A methionine lies at the heart of this site on the DUF86 domain-containing protein from Methanoculleus, in a mostly helical, hydrophobic patch bordered by charged residues. The binder is a nanobody, numbered sequentially rather than by an antibody scheme. All structures and binding outcomes here are computed predictions, not measurements.

Target: MKRDSVYLAHILEEMEFIEAYFSGRSFEEIVRDEVMKRSVLRSLEVIGEASKNLSPEVRARYPDIPWNGMARMRDRLIHGYFSVRWELVLDVVQNEVPAAKPKIQAVYSALLSEEGRDR

Starting nanobody: QVQLVESGGGSAQPGGSLRLSCAVSGSTSSIDSVGWFRQAPGKQRELVARIESWGIEINYADSVKGRFTISRDNGWNTVYLQSNSLKPEDSAVYYCNVAKGNHATDSDIDYWGQGTQVTVSS

Modelled complex:
């Protein structure tokens, strides 16, 4: 079983959680609610960590996906969460995640199809 | 290939403002960051401000914090530097930089504009 499909499934699970809980919420709703803030940051950390662990070969095959940006975001969260700009987090949630999700779904489906053929 | 065109430079009085623009065209896939650098005569080029893909913080030089604001449109088509409360030490050639991630390696490829002059009266 290929590890890359597991990481992609984790990314998609977190992106689906983000869209389900945060896409319709205002900036003020999120920044005033400590549970929402922790939840969105945790989901972004998982997305970045999983992206960091994808094989270089998969990342090279799909260069339109911002793998390096997603991984770097996670490193920023670990080292400087006090400097987090919540307007930028909202931009990631509202714009970057929806733009990336269908592309990552396509990558996941392609990898699963390849695994089925190789059996 | 990426093409970069800076605009908005010129002369200003101390305390004045200028809005610099970097128009980015060509292939914008895999952009890791877009930033503004500046170089005064006899000095090394220095970072002024940078926006990263999936960025949750903005990098500013200490000398411009609170006075300059970097922003972008909905994509990477235009990146702005709003330069307020200008000082004579802000006089420099300002360059737009695009760093693109290489999908096959960990290194970025840097693209540079030709630069736009900012001159603040002493």
């Amino acid at each position: 079983m290929k590890r890359d499909s597991v990481y992609l499934a984790h990314i998609l699970e977190e992106m689906e959680f983000i869209e389900a809980y945060f896409s319709g919420r205002s900036f003020e709703e999120i920044v005033r609610d400590e549970v929402m803030k922790r939840s969105v940051l945790r989901s972004l950390e998982v997305i970045g960590e999983a992206s960091k662990n994808l094989s270089p070969e998969v990342r090279a095959r799909y260069p339109d996906i911002p793998w390096n940006g997603m991984a770097r975001m996670r490193d920023r969260l670990i080292h400087g969460y006090f400097s987090v700009r919540w307007e930028l987090v909202l931009d990631v949630v509202q714009n970057e995640v929806p733009a990336a999700k269908p592309k990552i779904q396509a990558v996941y489906s392609a990898l699963l199809s390849e695994e089925g053929r190789d059996r | 290939q990426v093409q970069l065109v800076e605009s908005g430079g010129g002369s200003a009085q101390p305390g004045g403002s200028l809005r610099l623009s970097c128009a980015v065209s060509g292939s914008t896939s895999s952009i890791d960051s877009v930033g503004w650098f500046r170089q005064a005569p006899g000095k090394q080029r220095e970072l002024v401000a940078r926006i990263e893909s999936w960025g949750i913080e903005i990098n500013y030089a200490d000398s411009v914090k609170g006075r300059f604001t970097i922003s972008r449109d909905n994509g990477w088509n235009t990146v702005y530097l709003q330069s307020n409360s200008l000082k004579p030490e802000d006089s420099a050639v300002y360059y737009c930089n695009v760093a693109k991630g290489n999908h096959a390696t960990d290194s970025d490829i840097d693209y540079w504009g030709q630069g736009t002059q900012v001159t603040v009266s002493s």

That methionine, target M73, meets both W54 and I56 of the binder's CDR2 loop. Nearby, binder E52 forms salt bridges with target R72 and R76, while the binder's own framework R72 pairs with target D91 and E96. Each mutant is made from, and compared with, the best design so far, called the baseline.

## Mutant 1: I56W and A104I

Combining I56W in CDR2 with A104I in CDR3 is predicted to diminish binding sharply. In the baseline, I56 nestles against target M73, R76, L77 and V89, while A104 only grazes target A60. The mutant cannot be placed reliably, so its contacts are unknown. Tryptophan may be too bulky, but neither change is tested alone.

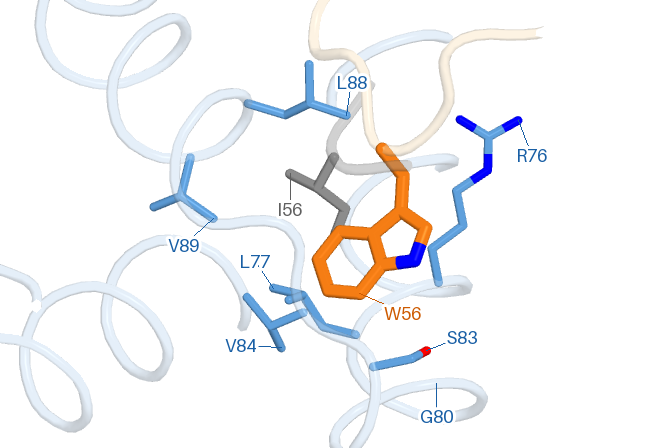
I56W near target R76, L77 and V89, with the old side chain in gray, the new one in orange and target residues in blue. Here and below, any dashes link polar atoms that lie close in one sampled model; only those that persist from model to model count as bonds in the text.

## Mutant 2: D32Y and G55R

D32Y in CDR1 with G55R in CDR2 is strongly disfavored by the calculation. Both original residues make only light contact, D32 with target N68, G69 and R72, and G55 with target L88 and V92. Larger side chains may not fit, though no dependable model of the complex emerges to show it.

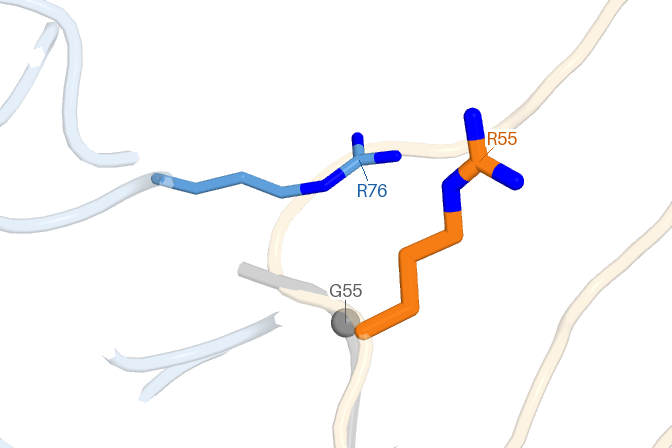
G55R beside target R76.

## Mutant 3: G101N

The single CDR3 change G101N outperforms the baseline in silico. Like the glycine, the asparagine only brushes target N68, but binder D32 gains a hydrogen bond to that residue, so the benefit may be indirect. G101N is carried forward.

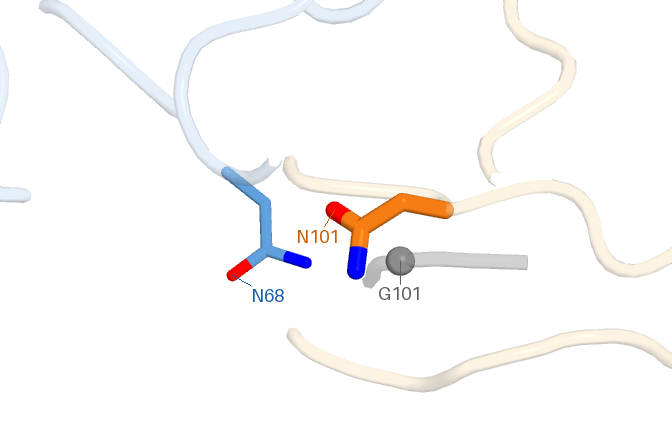
G101N beside target N68.

## Mutant 4: N101D and H103Q

With N101D and H103Q in CDR3, predicted affinity is essentially unchanged. D101 engages target N68 more closely and hydrogen bonds to it. Q103 keeps the histidine's contacts with target P63 and W67 but trades N68 for R59. These shifts may offset each other, and neither change is kept.

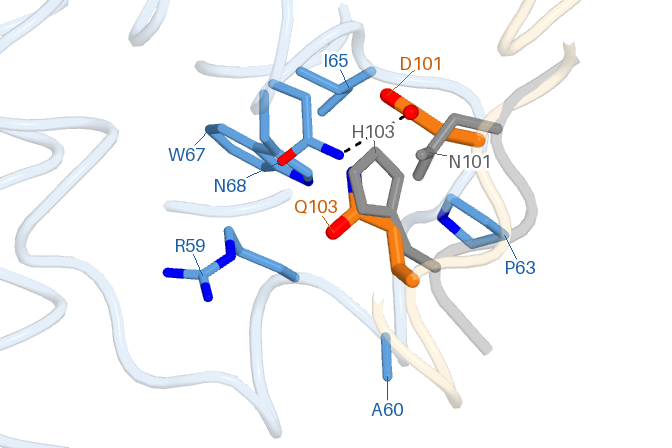
H103Q and N101D with target R59, P63, W67 and N68.

## Mutant 5: S53R and H103G

Pairing S53R in CDR2 with H103G in CDR3 is predicted to boost binding. Where S53 had a backbone hydrogen bond to target R72, the long, positive R53 lies against target E96 and forms a salt bridge. G103 gives up the histidine's packing with target P63, W67 and N68, while binder N101 gains hydrogen bonds to the backbone of target P63 and I65.

Binder D32 loses its hydrogen bonds to target N68 and R72, but the new charge pair, a closer-fitting CDR3 or both may outweigh that. Both changes join the baseline.

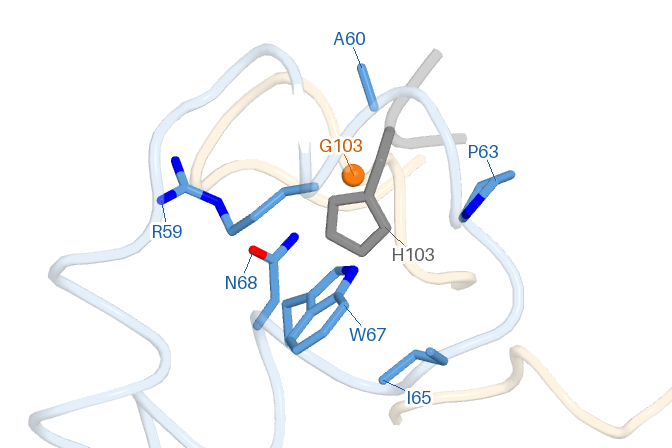
H103G with target R59, P63, W67 and N68.

## Mutant 6: R53M and G55F

Predicted affinity decreases steeply with R53M and G55F in CDR2. The neutral M53 still touches target E96 but cannot form a salt bridge. F55 leans on target R72, away from the hydrophobic residues the glycine bordered, and binder E52 loses its salt bridge to target R76. Lost charge pairing and a crowded loop are both plausible causes.

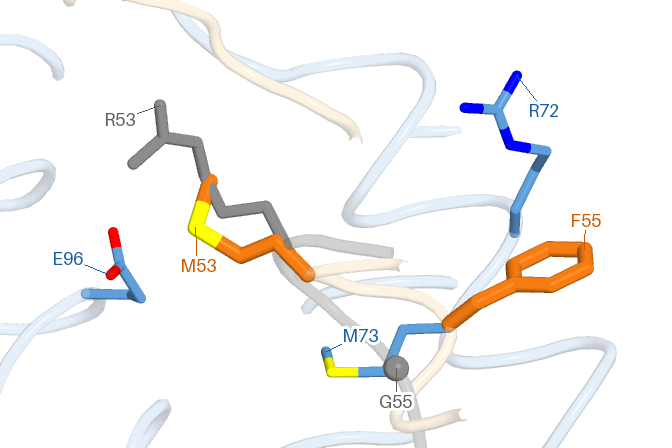
G55F and R53M with target R72, M73 and E96.

## Mutant 7: S29L and N101D

S29L in CDR1 with N101D in CDR3 underperforms in silico. Leucine makes fuller contact with target D64 than serine did. D101 holds on to target N68 and adds a bond to the W67 backbone, but loses those to P63 and I65. This may matter because aspartate, unlike asparagine, has no side-chain donor for backbone carbonyls, although the leucine could also contribute.

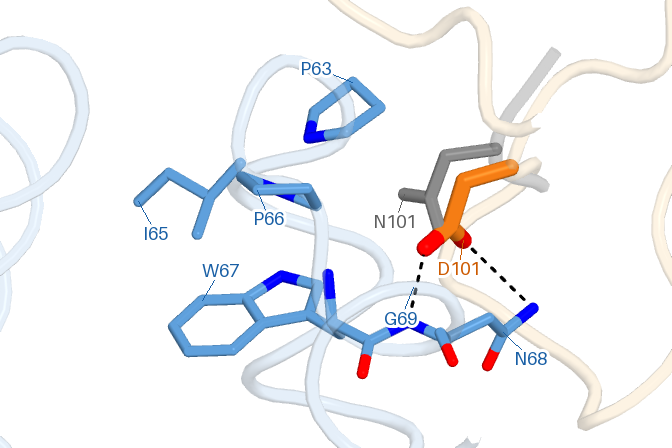
N101D with target P63, I65, W67 and N68.

## Mutant 8: S29A and D32Q

The CDR1 pair S29A and D32Q is disfavored by the calculation. A29 settles against target D64. Q32 contacts target P66 and hydrogen bonds to the G69 backbone, but the aspartate's salt bridge to target R72 is gone, and binder N101 loses part of its hold on target N68. The new contacts apparently do not repay these losses.

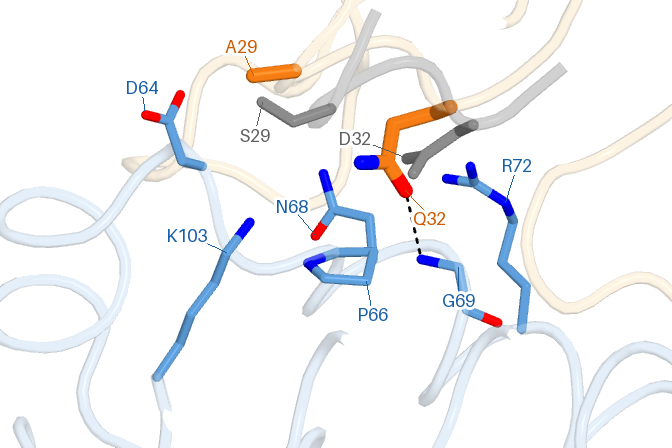
D32Q and S29A with target D64, P66, G69 and R72.

## Mutant 9: S30K and D108M

Together, S30K in CDR1 and D108M in CDR3 are predicted to diminish binding. K30 rests on target P63 and D64, which serine hardly reached. M108 touches target N68 but forfeits the aspartate's hydrogen bond there and its salt bridge to target R72. Losing these polar links is a plausible cost, even though binder E52 now pairs with that arginine.

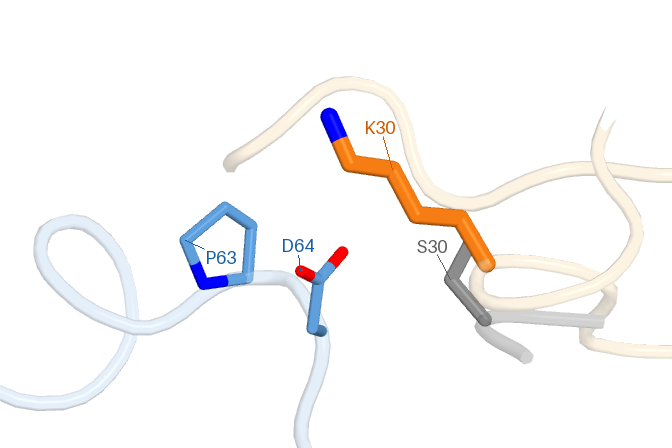
S30K beside target P63 and D64.

## Mutant 10: I56L

With I56L alone, predicted affinity decreases. Leucine preserves the backbone hydrogen bond to target R85 and the contacts with M73, L77 and V84, but exchanges R76 and G80 for L88 and V89. Binder W54 also loses contact with target V97. Since leucine and isoleucine are the same size, the position of the branch seems to matter.

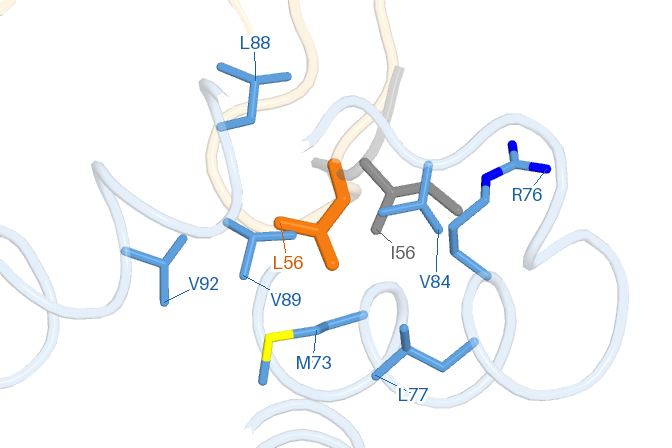
I56L among target M73, L77, V84, L88 and V89.

## Mutant 11: I56D

I56D underperforms in silico by a wide margin. The isoleucine's hydrophobic contacts and its backbone bond to target R85 vanish, leaving the aspartate in faint contact with target D91. A carboxylate is costly to bury, which probably keeps it out of this nonpolar pocket.

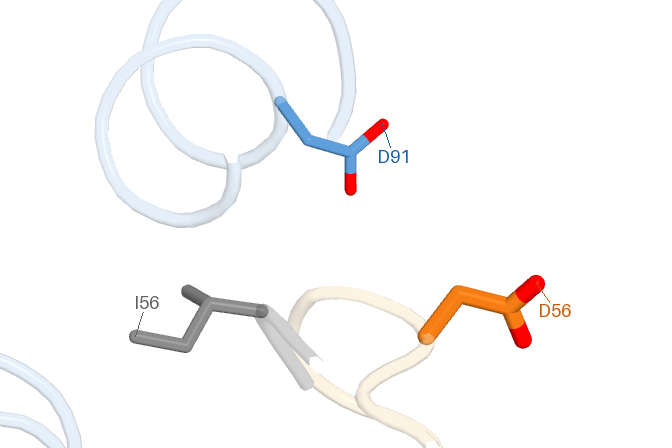
I56D near target D91, with the old binder laid onto the new pose.

## Mutant 12: S30Y and N101Y

S30Y in CDR1 with N101Y in CDR3 comes out about level with the baseline in the calculation. Y30 spreads over target D64, I65 and P66 and hydrogen bonds to K103, far more than serine managed. Y101 replaces the asparagine's hydrogen bonds with packing against target R59, P63 and N68. A gain in one loop may balance a loss in the other, and the baseline stays.

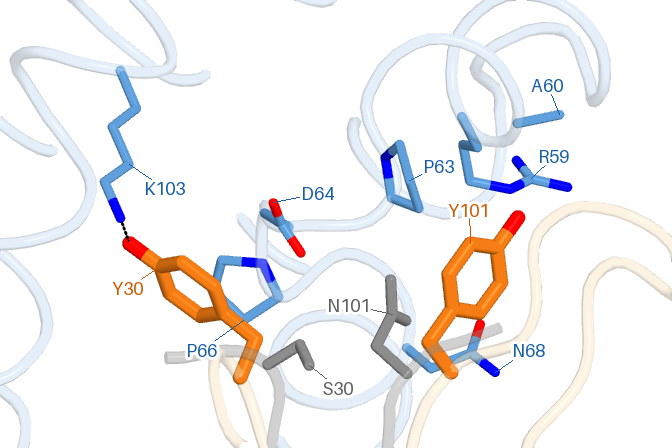
N101Y and S30Y with target R59, P63, D64, N68 and K103.

## Mutant 13: I56M

I56M is predicted to diminish binding greatly. Methionine still meets target M73 and L77 and reaches L44, V89 and V92, but it leaves R76, G80 and V84 and loses the backbone bond to R85. Hydrophobicity alone seems insufficient, as the longer chain may pull the loop out of position.

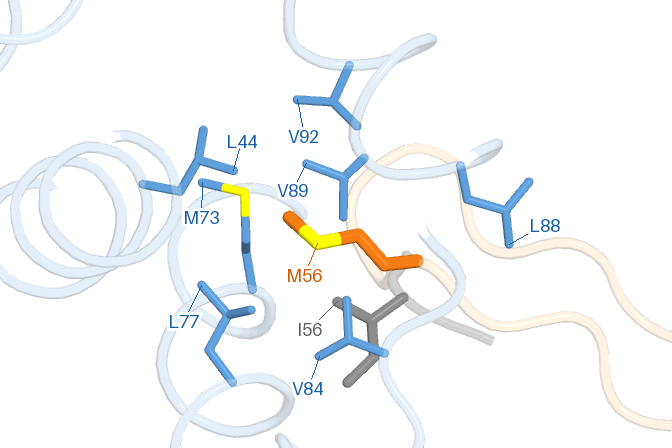
I56M among target L44, M73, L77, V89 and V92.

## Mutant 14: G55Y and G103K

Replacing two glycines, through G55Y and G103K, is heavily disfavored by the calculation. Both made only glancing contact, whereas Y55 lies against target R76 and K103 against target A60. Meanwhile binder D32 loses its salt bridge to target R72, and binder N101 its bond to the target P63 backbone. Bulk at either position may displace useful contacts.

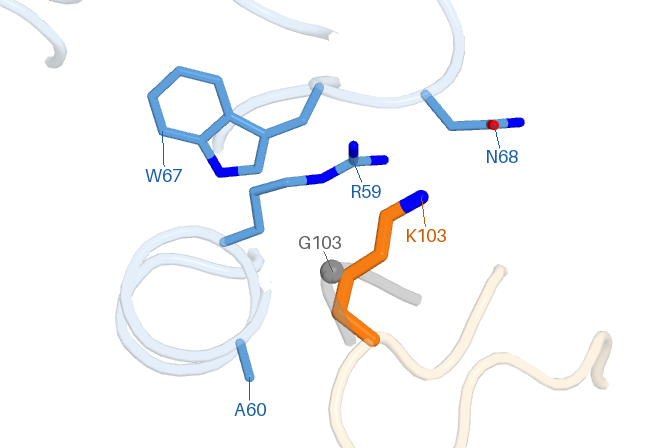
G103K with target R59, A60, W67 and N68.

## Mutant 15: G103L

G103L by itself lowers predicted affinity. Leucine gains contact with target P63, but binder N101 loses its hydrogen bonds to the backbone of target P63, I65 and N68. This suggests that glycine helps by letting N101 approach the target.

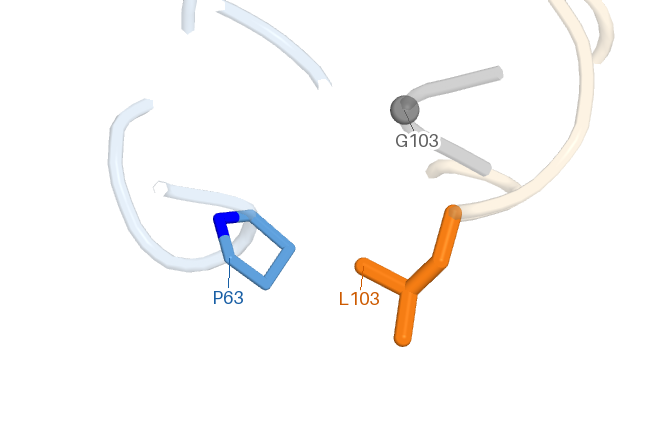
G103L beside target P63, with the old binder laid onto the new pose.

## Mutant 16: E52K and G55R

The CDR2 changes E52K and G55R underperform severely in silico. E52 had a salt bridge to target R76, whereas K52 finds no stable partner. R55 presses against target R72 and R76, bringing like charges together. The binder shifts, and its W54 loses target V92 and V97. Repulsion and crowding probably both contribute.

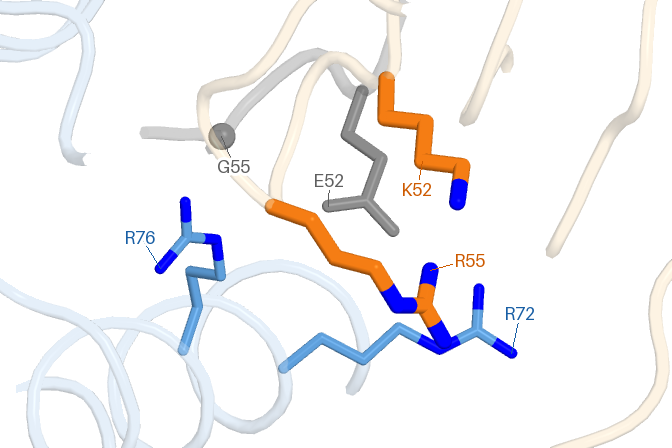
G55R and E52K with target R72 and R76.

## What the predictions favor

The best design is mutant 5, which carries S53R, G101N and H103G and far outperforms the starting nanobody in silico.

Final nanobody: QVQLVESGGGSAQPGGSLRLSCAVSGSTSSIDSVGWFRQAPGKQRELVARIERWGIEINYADSVKGRFTISRDNGWNTVYLQSNSLKPEDSAVYYCNVAKNNGATDSDIDYWGQGTQVTVSS

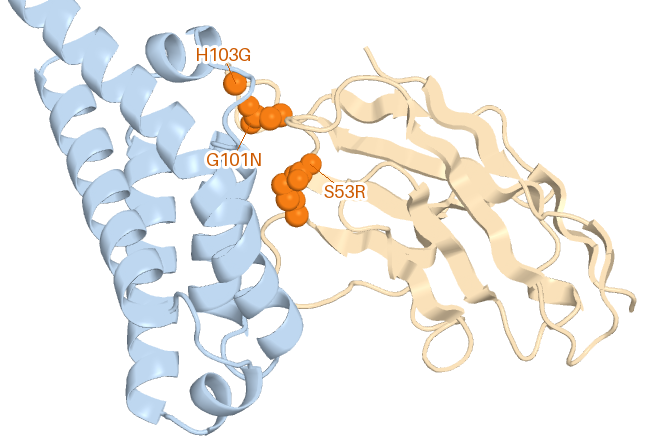
The final complex, with the target in pale blue, the binder in pale orange and side chains that differ from the start as orange spheres.

The predictions favor a hydrophobic core supplied by CDR2. Binder W54, never varied here, covers target P66, M70, M73, V92 and V97. Binder position 56 prefers isoleucine, fitted against target M73, L77 and V84 with its backbone bonded to R85. Even leucine falls short, and methionine or aspartate does far worse.

Around this core, the favored design matches the target's charges: binder D32 and D108 face target R72, binder E52 faces target R76, and binder R53 and R72 face target E96 and D91, respectively. In CDR3, asparagine at 101 bonds to the target backbone, apparently helped by glycine at 103, though aspartate and tyrosine at 101 are each tolerated in one combination.

The calculations argue against removing those charge pairs, placing positive side chains near the target's arginines, or adding bulk at binder position 103. Glycine also looks safest at binder position 55, where every large replacement fares badly, although always alongside another change.